The starting design is an antibody Fv modelled against a Cyanovirin-N domain-containing protein from Penicillium.

Target sequence: MRLNLPLVLGMATSASALWSVTYYTASDCSGAGKEIGGFEAGCQALETGTKSVMVSTDSGNNITLSTGINCNSPYEDPIPSEVTGRCVNAAIRSFLSY

Starting design: VH: QVQLQESGPGLVKPSETLSLTCTVSGFSVSKSAWHWVRQAPGKGLEWLGVIIPNGKKFYNTPFTSRLTISVDTSKNQFSLKLSSVTAADTAVYYCAREYSGALDHWGQGTLVTVSS VL: EIVLTQSPDFQSVTPKEKVTITCRASQSVSYNLHWYQQKPDQSPKLLIKHADELESGIPSRFSGSGSGTDFTLTINSLEAEDAATYYCQQMKTPPVTFGQGTKLEIK

The two are predicted to dock like this:
Amino acid sequence: MRLNLPLVLGMATSASALWSVTYYTASDCSGAGKEIGGFEAGCQALETGTKSVMVSTDSGNNITLSTGINCNSPYEDPIPSEVTGRCVNAAIRSFLSY
Amino acid sequence: QVQLQESGPGLVKPSETLSLTCTVSGFSVSKSAWHWVRQAPGKGLEWLGVIIPNGKKFYNTPFTSRLTISVDTSKNQFSLKLSSVTAADTAVYYCAREYSGALDHWGQGTLVTVSS
Amino acid sequence: EIVLTQSPDFQSVTPKEKVTITCRASQSVSYNLHWYQQKPDQSPKLLIKHADELESGIPSRFSGSGSGTDFTLTINSLEAEDAATYYCQQMKTPPVTFGQGTKLEIK
Repeated sequence: MRLNLPLVLGMATSASALWSVTYYTASDCSGAGKEIGGFEAGCQALETGTKSVMVSTDSGNNITLSTGINCNSPYEDPIPSEVTGRCVNAAIRSFLSY
Repeated sequence: QVQLQESGPGLVKPSETLSLTCTVSGFSVSKSAWHWVRQAPGKGLEWLGVIIPNGKKFYNTPFTSRLTISVDTSKNQFSLKLSSVTAADTAVYYCAREYSGALDHWGQGTLVTVSS
Repeated sequence: EIVLTQSPDFQSVTPKEKVTITCRASQSVSYNLHWYQQKPDQSPKLLIKHADELESGIPSRFSGSGSGTDFTLTINSLEAEDAATYYCQQMKTPPVTFGQGTKLEIK
């Protein structure tokens, strides 16, 4: 009988905010991006002038990006949880985190 | 137009439970994350915890065994219970709304004194 | 836990002066750094979100800069009503933490 129990001593998984979004004023998620995050589920606003957005949902939340304010005009189908670093080329004005 | 108002007893005896309610108007309590923050007299701000719409809660480490945050959607309220209080829990208690990752609306605060 | 250290703890300032307050995080918080103003006997009020975004209704003499670990709040021409305590706050990693505060007084 082989019991391979890896011994992970002193390792703790850091808690993160429930969602993370990086927005850019250039296309293709290029140049300096601004990463923000939080605990709030629901509709979040982005700065005017956003041209692309890098989305990471490894905090366990789904995200729907919208080109309108107040999560109006969804840009595409929801991005599910566990997606690592996806760049979206659109003038996103808001997003729904749930 | 979004307004938050803390309410509850201003005096609590040691070892008892501090219980506060935040009443939200102009916004649905089910549509945001809600924080409790306190401030001991003459001291800085101390984060207590947050509840989010899916019912998940995160508590600051010193309070994990004593703190309960809950939501009552029918009354558009969220609440704090802090058990086994001591004089060190004397503070002004604030409720706050999270929006876009920041705390954009705060209640006016309520002083709770823990004294015999 | 991410520790936020503000500097200075206290500053006595003359109206019309430029005031700079710094906040240093013990590890990167990216842009998840917010600034609040608290006047005596009042609740905190959000001034700056995401390091450098001025909140609606806040006078343009306030500005924020920085990312990662080093952040600055600037008041470009101090007014008497700016006498308050200022806090930075990070939302990157629980527990949510605040700086110890910077108290500004008017000379």

Numbering runs sequentially along each chain rather than following an antibody scheme. Binder residues carry VH or VL, and all others belong to the target. Every structure and binding effect here is computed, not measured.

The Fv lies along the target's K34 to G38 strand and the loop that follows. VL covers the strand, with VL D52 and VL E53 forming salt bridges to K34, and VL K92 to E35. In the loop, F39 is surrounded by side chains from both chains, including VH H35, VH V50, VH I52, VH F58 and VL M91, while CDR-H3 hydrogen-bonds to E40. This design is the first reference, and each variant is built on the current reference and compared with it.

## VH E98L

VH E98 in CDR-H3 touches F39 and E40 and hydrogen-bonds to their backbone, with its negative charge close to that of E40. With leucine, predicted affinity is essentially unchanged, so the reference stays. Leucine touches only E40, and three other binder residues lose contact with F39. Relief of charge repulsion may offset these losses.

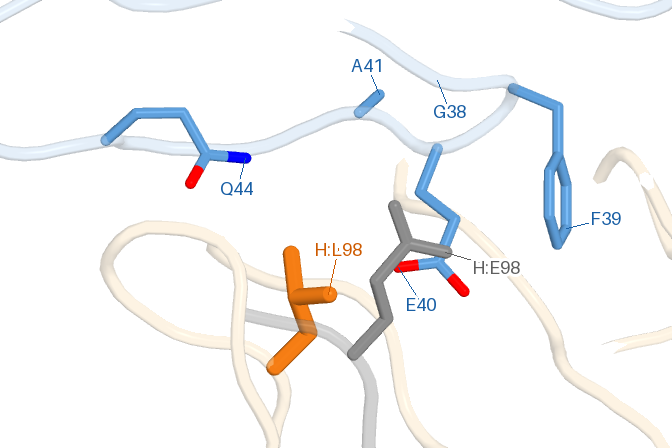
VH E98L near target F39 and E40, with the old side chain gray, the new one orange and target residues blue. These views use one predicted model apiece and draw its polar contacts as dashes; the description keeps to bonds found in a majority of the models.

## VH A33F

VH A33 in CDR-H1 rests against F39. Changing it to phenylalanine is expected to hurt. No reliable pose emerges, but a ring may be too bulky for the already crowded space around F39.

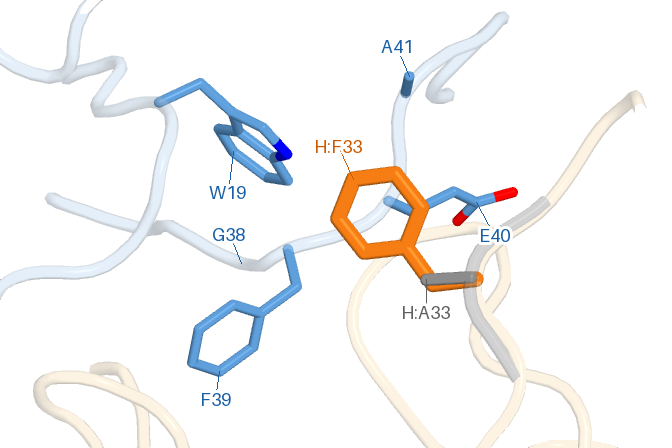
VH A33F laid onto the reference pose, near target F39 and E40.

## VH Y99D

VH Y99 in CDR-H3 hydrogen-bonds to E40 through its own backbone. Aspartate increases predicted affinity, and this variant becomes the reference. VH D99 hydrogen-bonds to Q44, while VH K56 gains a bond to S59, VH S100 meets W19, and VH P53 trades contact with A41 for E40. A short hydrogen-bond acceptor plausibly suits the amide of Q44, though the surrounding adjustments may also contribute.

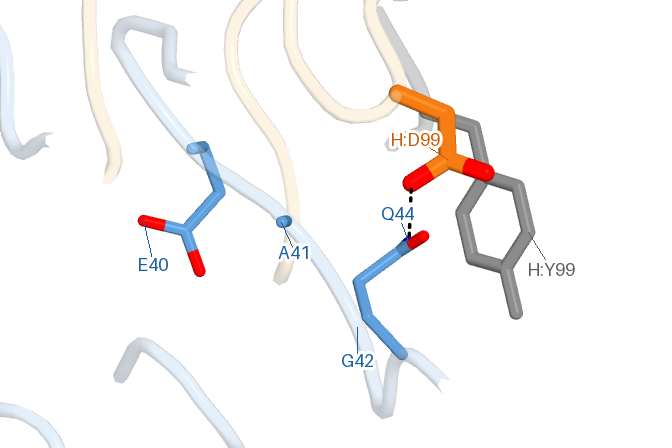
VH Y99D near target E40 and Q44, with the old binder laid onto the new pose.

## VL S30K

VL S30 in CDR-L1 lies against E35. With lysine here, predicted affinity decreases sharply. The complex cannot be modelled with confidence, so no contacts explain the loss. A nearby opposite charge evidently does not guarantee a gain.

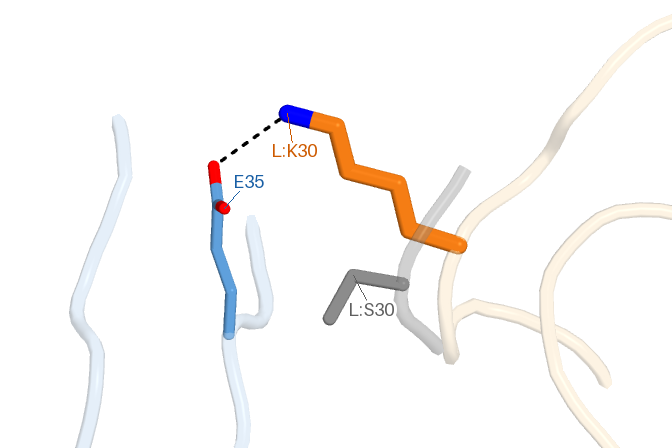
VL S30K beside target E35.

## VH I52F

VH I52 in CDR-H2 forms part of the wall around F39. Phenylalanine is expected to hurt badly. The ring reaches F39, E40 and A41, but the pose shifts, and VH H35 and VH V50 lose F39. The larger residue seems to gain its contacts at its neighbours' expense.

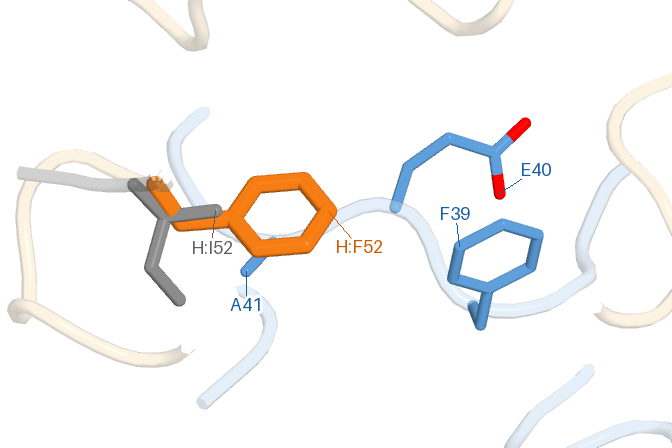
VH I52F near target F39, E40 and A41, with the old binder laid onto the new pose.

## VH E98Q

In the current reference, VH E98 touches G38 and F39 and bonds to the backbone of F39 and E40. Glutamine, similar in size but neutral, greatly decreases predicted affinity. There is no dependable pose to inspect. An amide might replace the carboxylate poorly as an acceptor, yet leucine was tolerated in the starting design, so lost hydrogen bonds are at best a partial explanation.

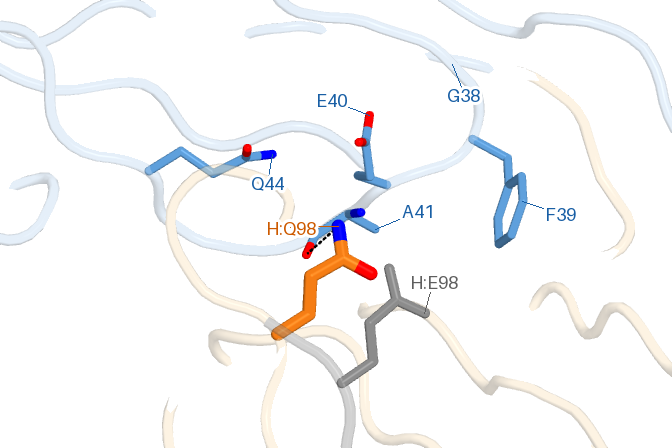
VH E98Q near target G38, F39 and E40.

## VH E98V

The same glutamate, with its bonds to the F39 and E40 backbone, now becomes valine. Predicted affinity decreases steeply. Valine touches only E40, the binder moves, and VH H35 loses F39. A short, branched side chain may fill this space poorly. Leucine was tested before VH Y99D, so either shape or background could account for the difference.

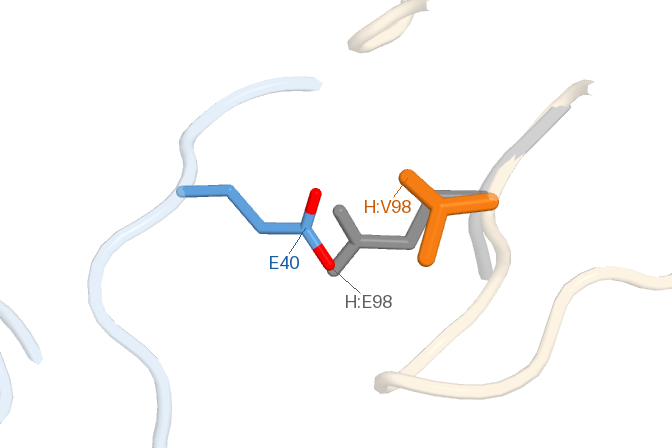
VH E98V beside target E40, with the old binder laid onto the new pose.

## VH N54D

VH N54 in CDR-H2 touches G60 and hydrogen-bonds to its backbone. The mutation to aspartate is expected to hurt. The new residue holds no steady target contact, and the shifted pose puts VH E98 and VH D99 near the like charge of E40. Asparagine probably donates a hydrogen bond that aspartate cannot supply.

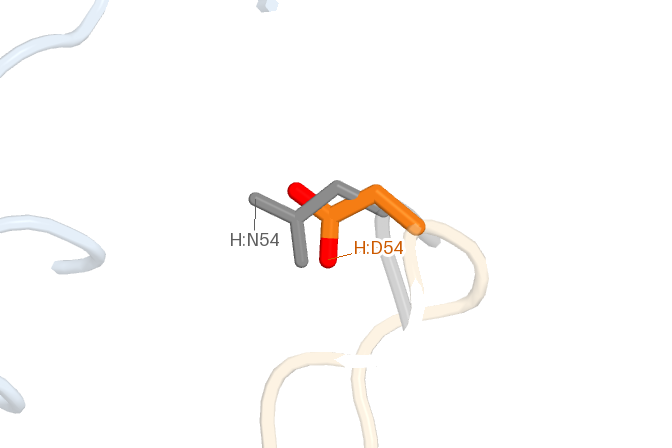
VH N54D, with the old binder laid onto the new pose and no target residue close enough to draw.

## VH S100V

VH S100 in CDR-H3 touches W19, hydrogen-bonds to Q44 and shares a backbone bond with E40. Valine leaves predicted affinity about level and is not carried forward. It sits against W19, I36 and Q44, but the serine's bonds disappear, as does the one from VH D99 to Q44. Added nonpolar contact may roughly repay the polar losses.

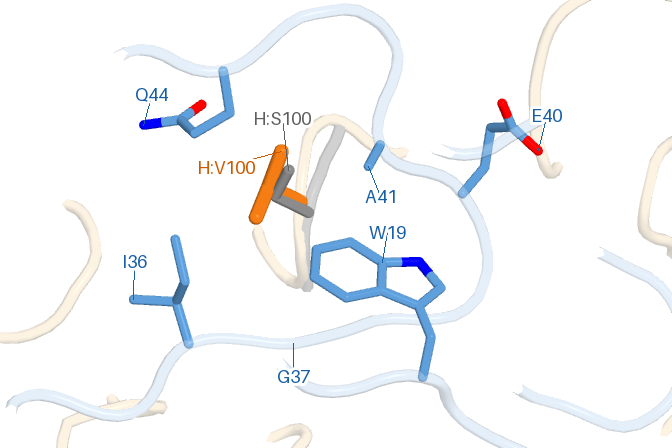
VH S100V among target W19, I36 and Q44.

## VH V50I

VH V50 in CDR-H2 contacts F39, and isoleucine adds just one methylene group. The result is a large decrease in predicted affinity. No trustworthy pose is found, but the pocket around F39 may be too snug for even this addition.

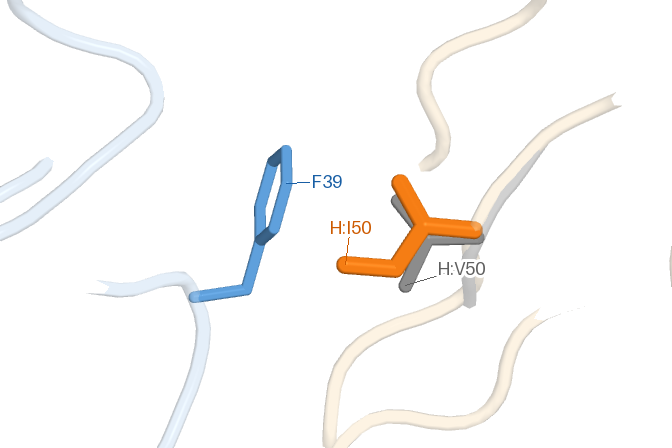
VH V50I laid onto the reference pose, beside target F39.

## VL S30R

VL S30, which touches E35, is changed this time to arginine. Predicted affinity decreases. Arginine does form a salt bridge with E35, but VH K56 loses its bond to S59 and VH S100 its backbone bond to E40. Together with the lysine result, this suggests that a long, positive side chain here disturbs how the Fv sits.

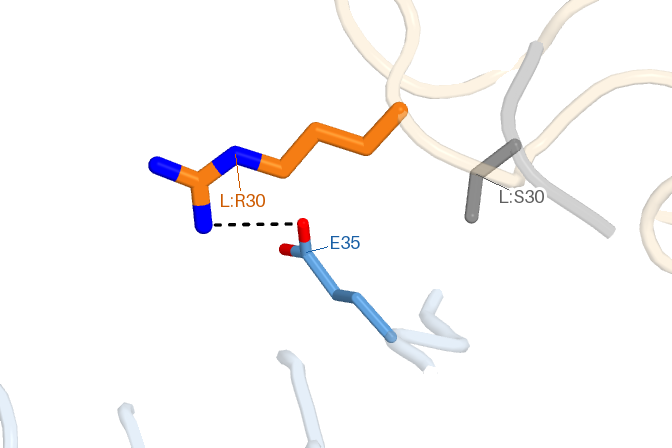
VL S30R beside target E35.

## VL D52A

VL D52 in CDR-L2 forms a salt bridge with K34. Trimming it to alanine is expected to hurt severely. The resulting pose is uncertain, but alanine cannot pair with lysine, which suggests that this bridge helps anchor VL.

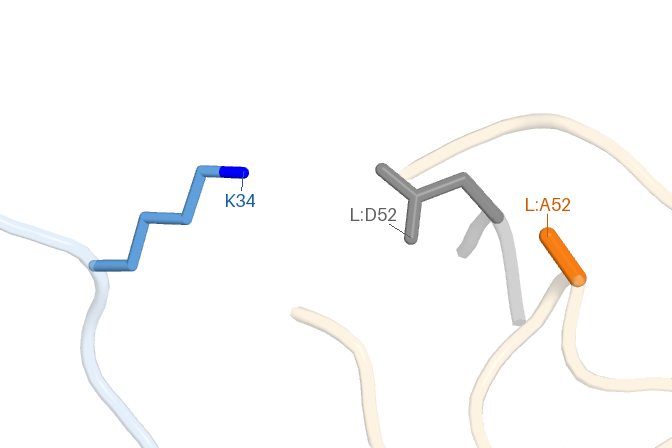
VL D52A beside target K34.

## VH G101V

VH G101 in CDR-H3 makes a backbone-to-backbone hydrogen bond with G37. Predicted affinity decreases greatly with valine. In a shifted pose, the bond is gone and valine only grazes W19, I36, G37 and G38. Having no side chain probably lets glycine approach the strand closely enough to bond.

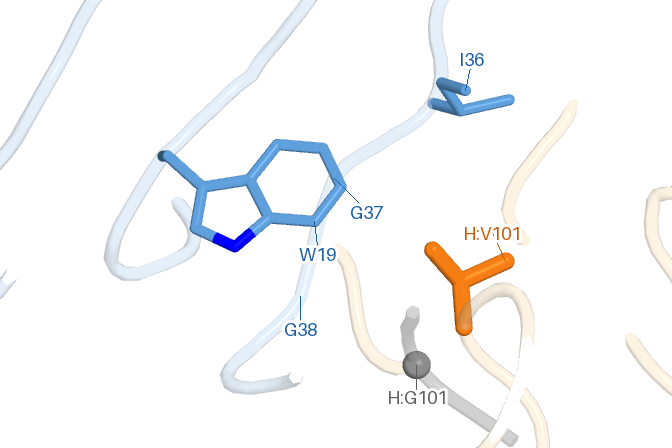
VH G101V near target W19 and I36 to G38.

## VH G101F

Phenylalanine now replaces the same glycine, the backbone partner of G37. This too is expected to hurt a great deal. The variant has no convincing pose, consistent with a lack of room for a bulky side chain.

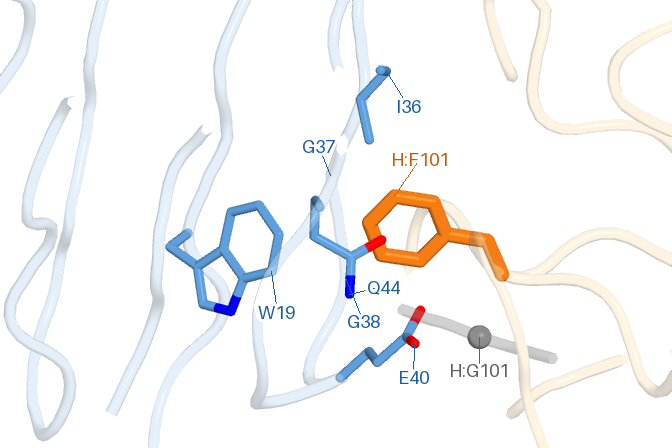
VH G101F near target W19, G37 and Q44.

## VH P53R

VH P53 in CDR-H2 rests against E40. Arginine is expected to help, and this variant becomes the reference. VH R53 forms a salt bridge and a backbone hydrogen bond with E40, lies against Y98 and bonds to the backbone of S97. Elsewhere, VH D99 gains a bond to the G42 backbone and VL E53 loses its bridge to K34. Arginine's charge and reach probably let it complement E40 while engaging another strand.

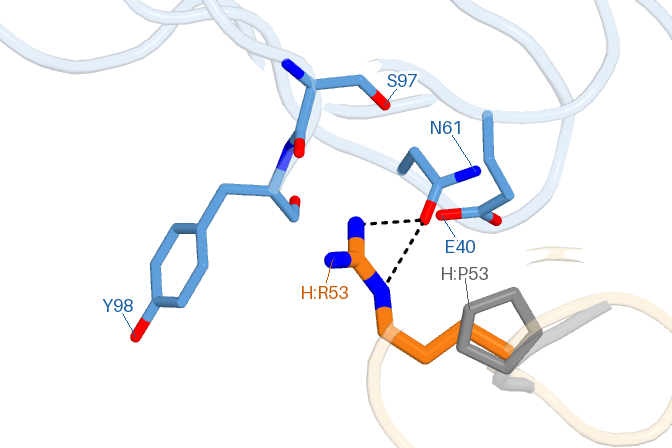
VH P53R near target E40, S97 and Y98, with the old binder laid onto the new pose.

## VL Y31Q

VL Y31 in CDR-L1 lies against K34 and shares a backbone bond with E35. With glutamine, predicted affinity decreases. It bonds to the E35 backbone, and VL E53 regains its bridge, but the packing against K34 is lost. A flat ring may support lysine's long hydrocarbon stem better than a flexible amide does.

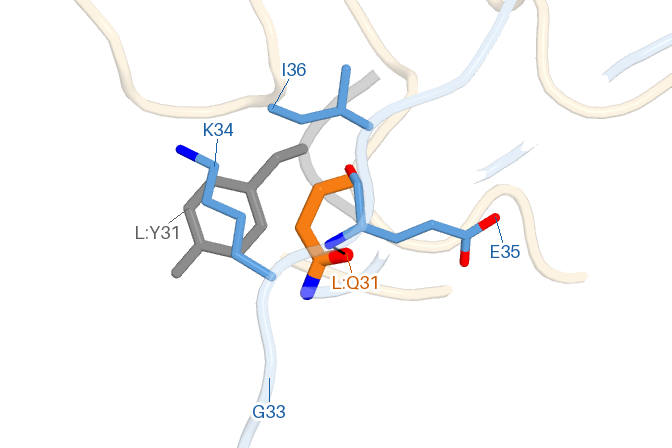
VL Y31Q near target K34 and E35.

## VL N32R

VL N32 in CDR-L1 hydrogen-bonds to the backbone of G37. Predicted affinity increases with arginine, and the mutation is kept. VL R32 stretches along E35, I36 and G37 and forms a salt bridge with E35. VL H50 and VL E53 also gain bonds to K34, although VH G101 loses its bond to G37. This position seems better placed than VL S30 to bring a positive charge to E35.

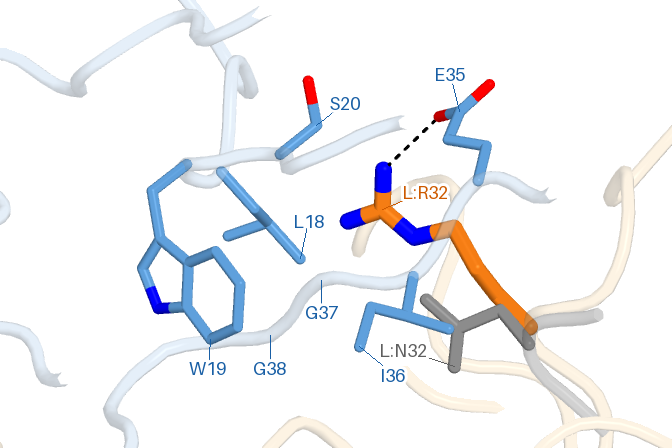
VL N32R along target E35, I36 and G37.

## The final design and what the target favors

The best design carries VH P53R/Y99D and VL N32R. Its predicted affinity is far higher than that of the starting design, and its interface is modelled with confidence.

Final design: VH: QVQLQESGPGLVKPSETLSLTCTVSGFSVSKSAWHWVRQAPGKGLEWLGVIIRNGKKFYNTPFTSRLTISVDTSKNQFSLKLSSVTAADTAVYYCAREDSGALDHWGQGTLVTVSS VL: EIVLTQSPDFQSVTPKEKVTITCRASQSVSYRLHWYQQKPDQSPKLLIKHADELESGIPSRFSGSGSGTDFTLTINSLEAEDAATYYCQQMKTPPVTFGQGTKLEIK

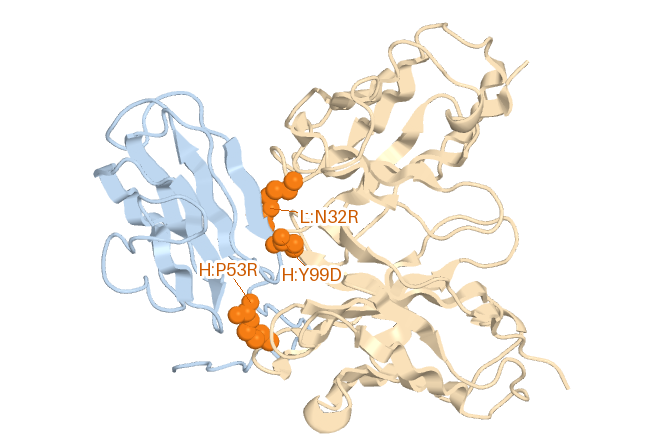
The whole final complex, with the target pale blue, the binder pale orange and side chains that differ from the start as orange spheres.

The predictions favor a close-fitting, largely nonpolar pocket for F39, lined by VH H35, VH W47, VH V50, VH I52, VH F58, VL M91 and VL P94. Around it, they favor well-placed complementary charges: arginine at VH 53 for E40, arginine at VL 32 for E35, and aspartate at VL 52 for K34, with the ring of VL Y31 alongside. Polar contacts are best served by asparagine at VH 54 and aspartate at VH 99, while VH 100 accepts serine or valine. Glutamate is the safest choice at VH 98, where only leucine matched it, in the starting design.

The changes to avoid are extra bulk at VH A33, VH V50, VH I52 or VH G101, a long positive side chain at VL S30, and removal of the VL D52 charge. A new contact is expected to help most when the rest of the Fv can stay seated around F39 and along the strand.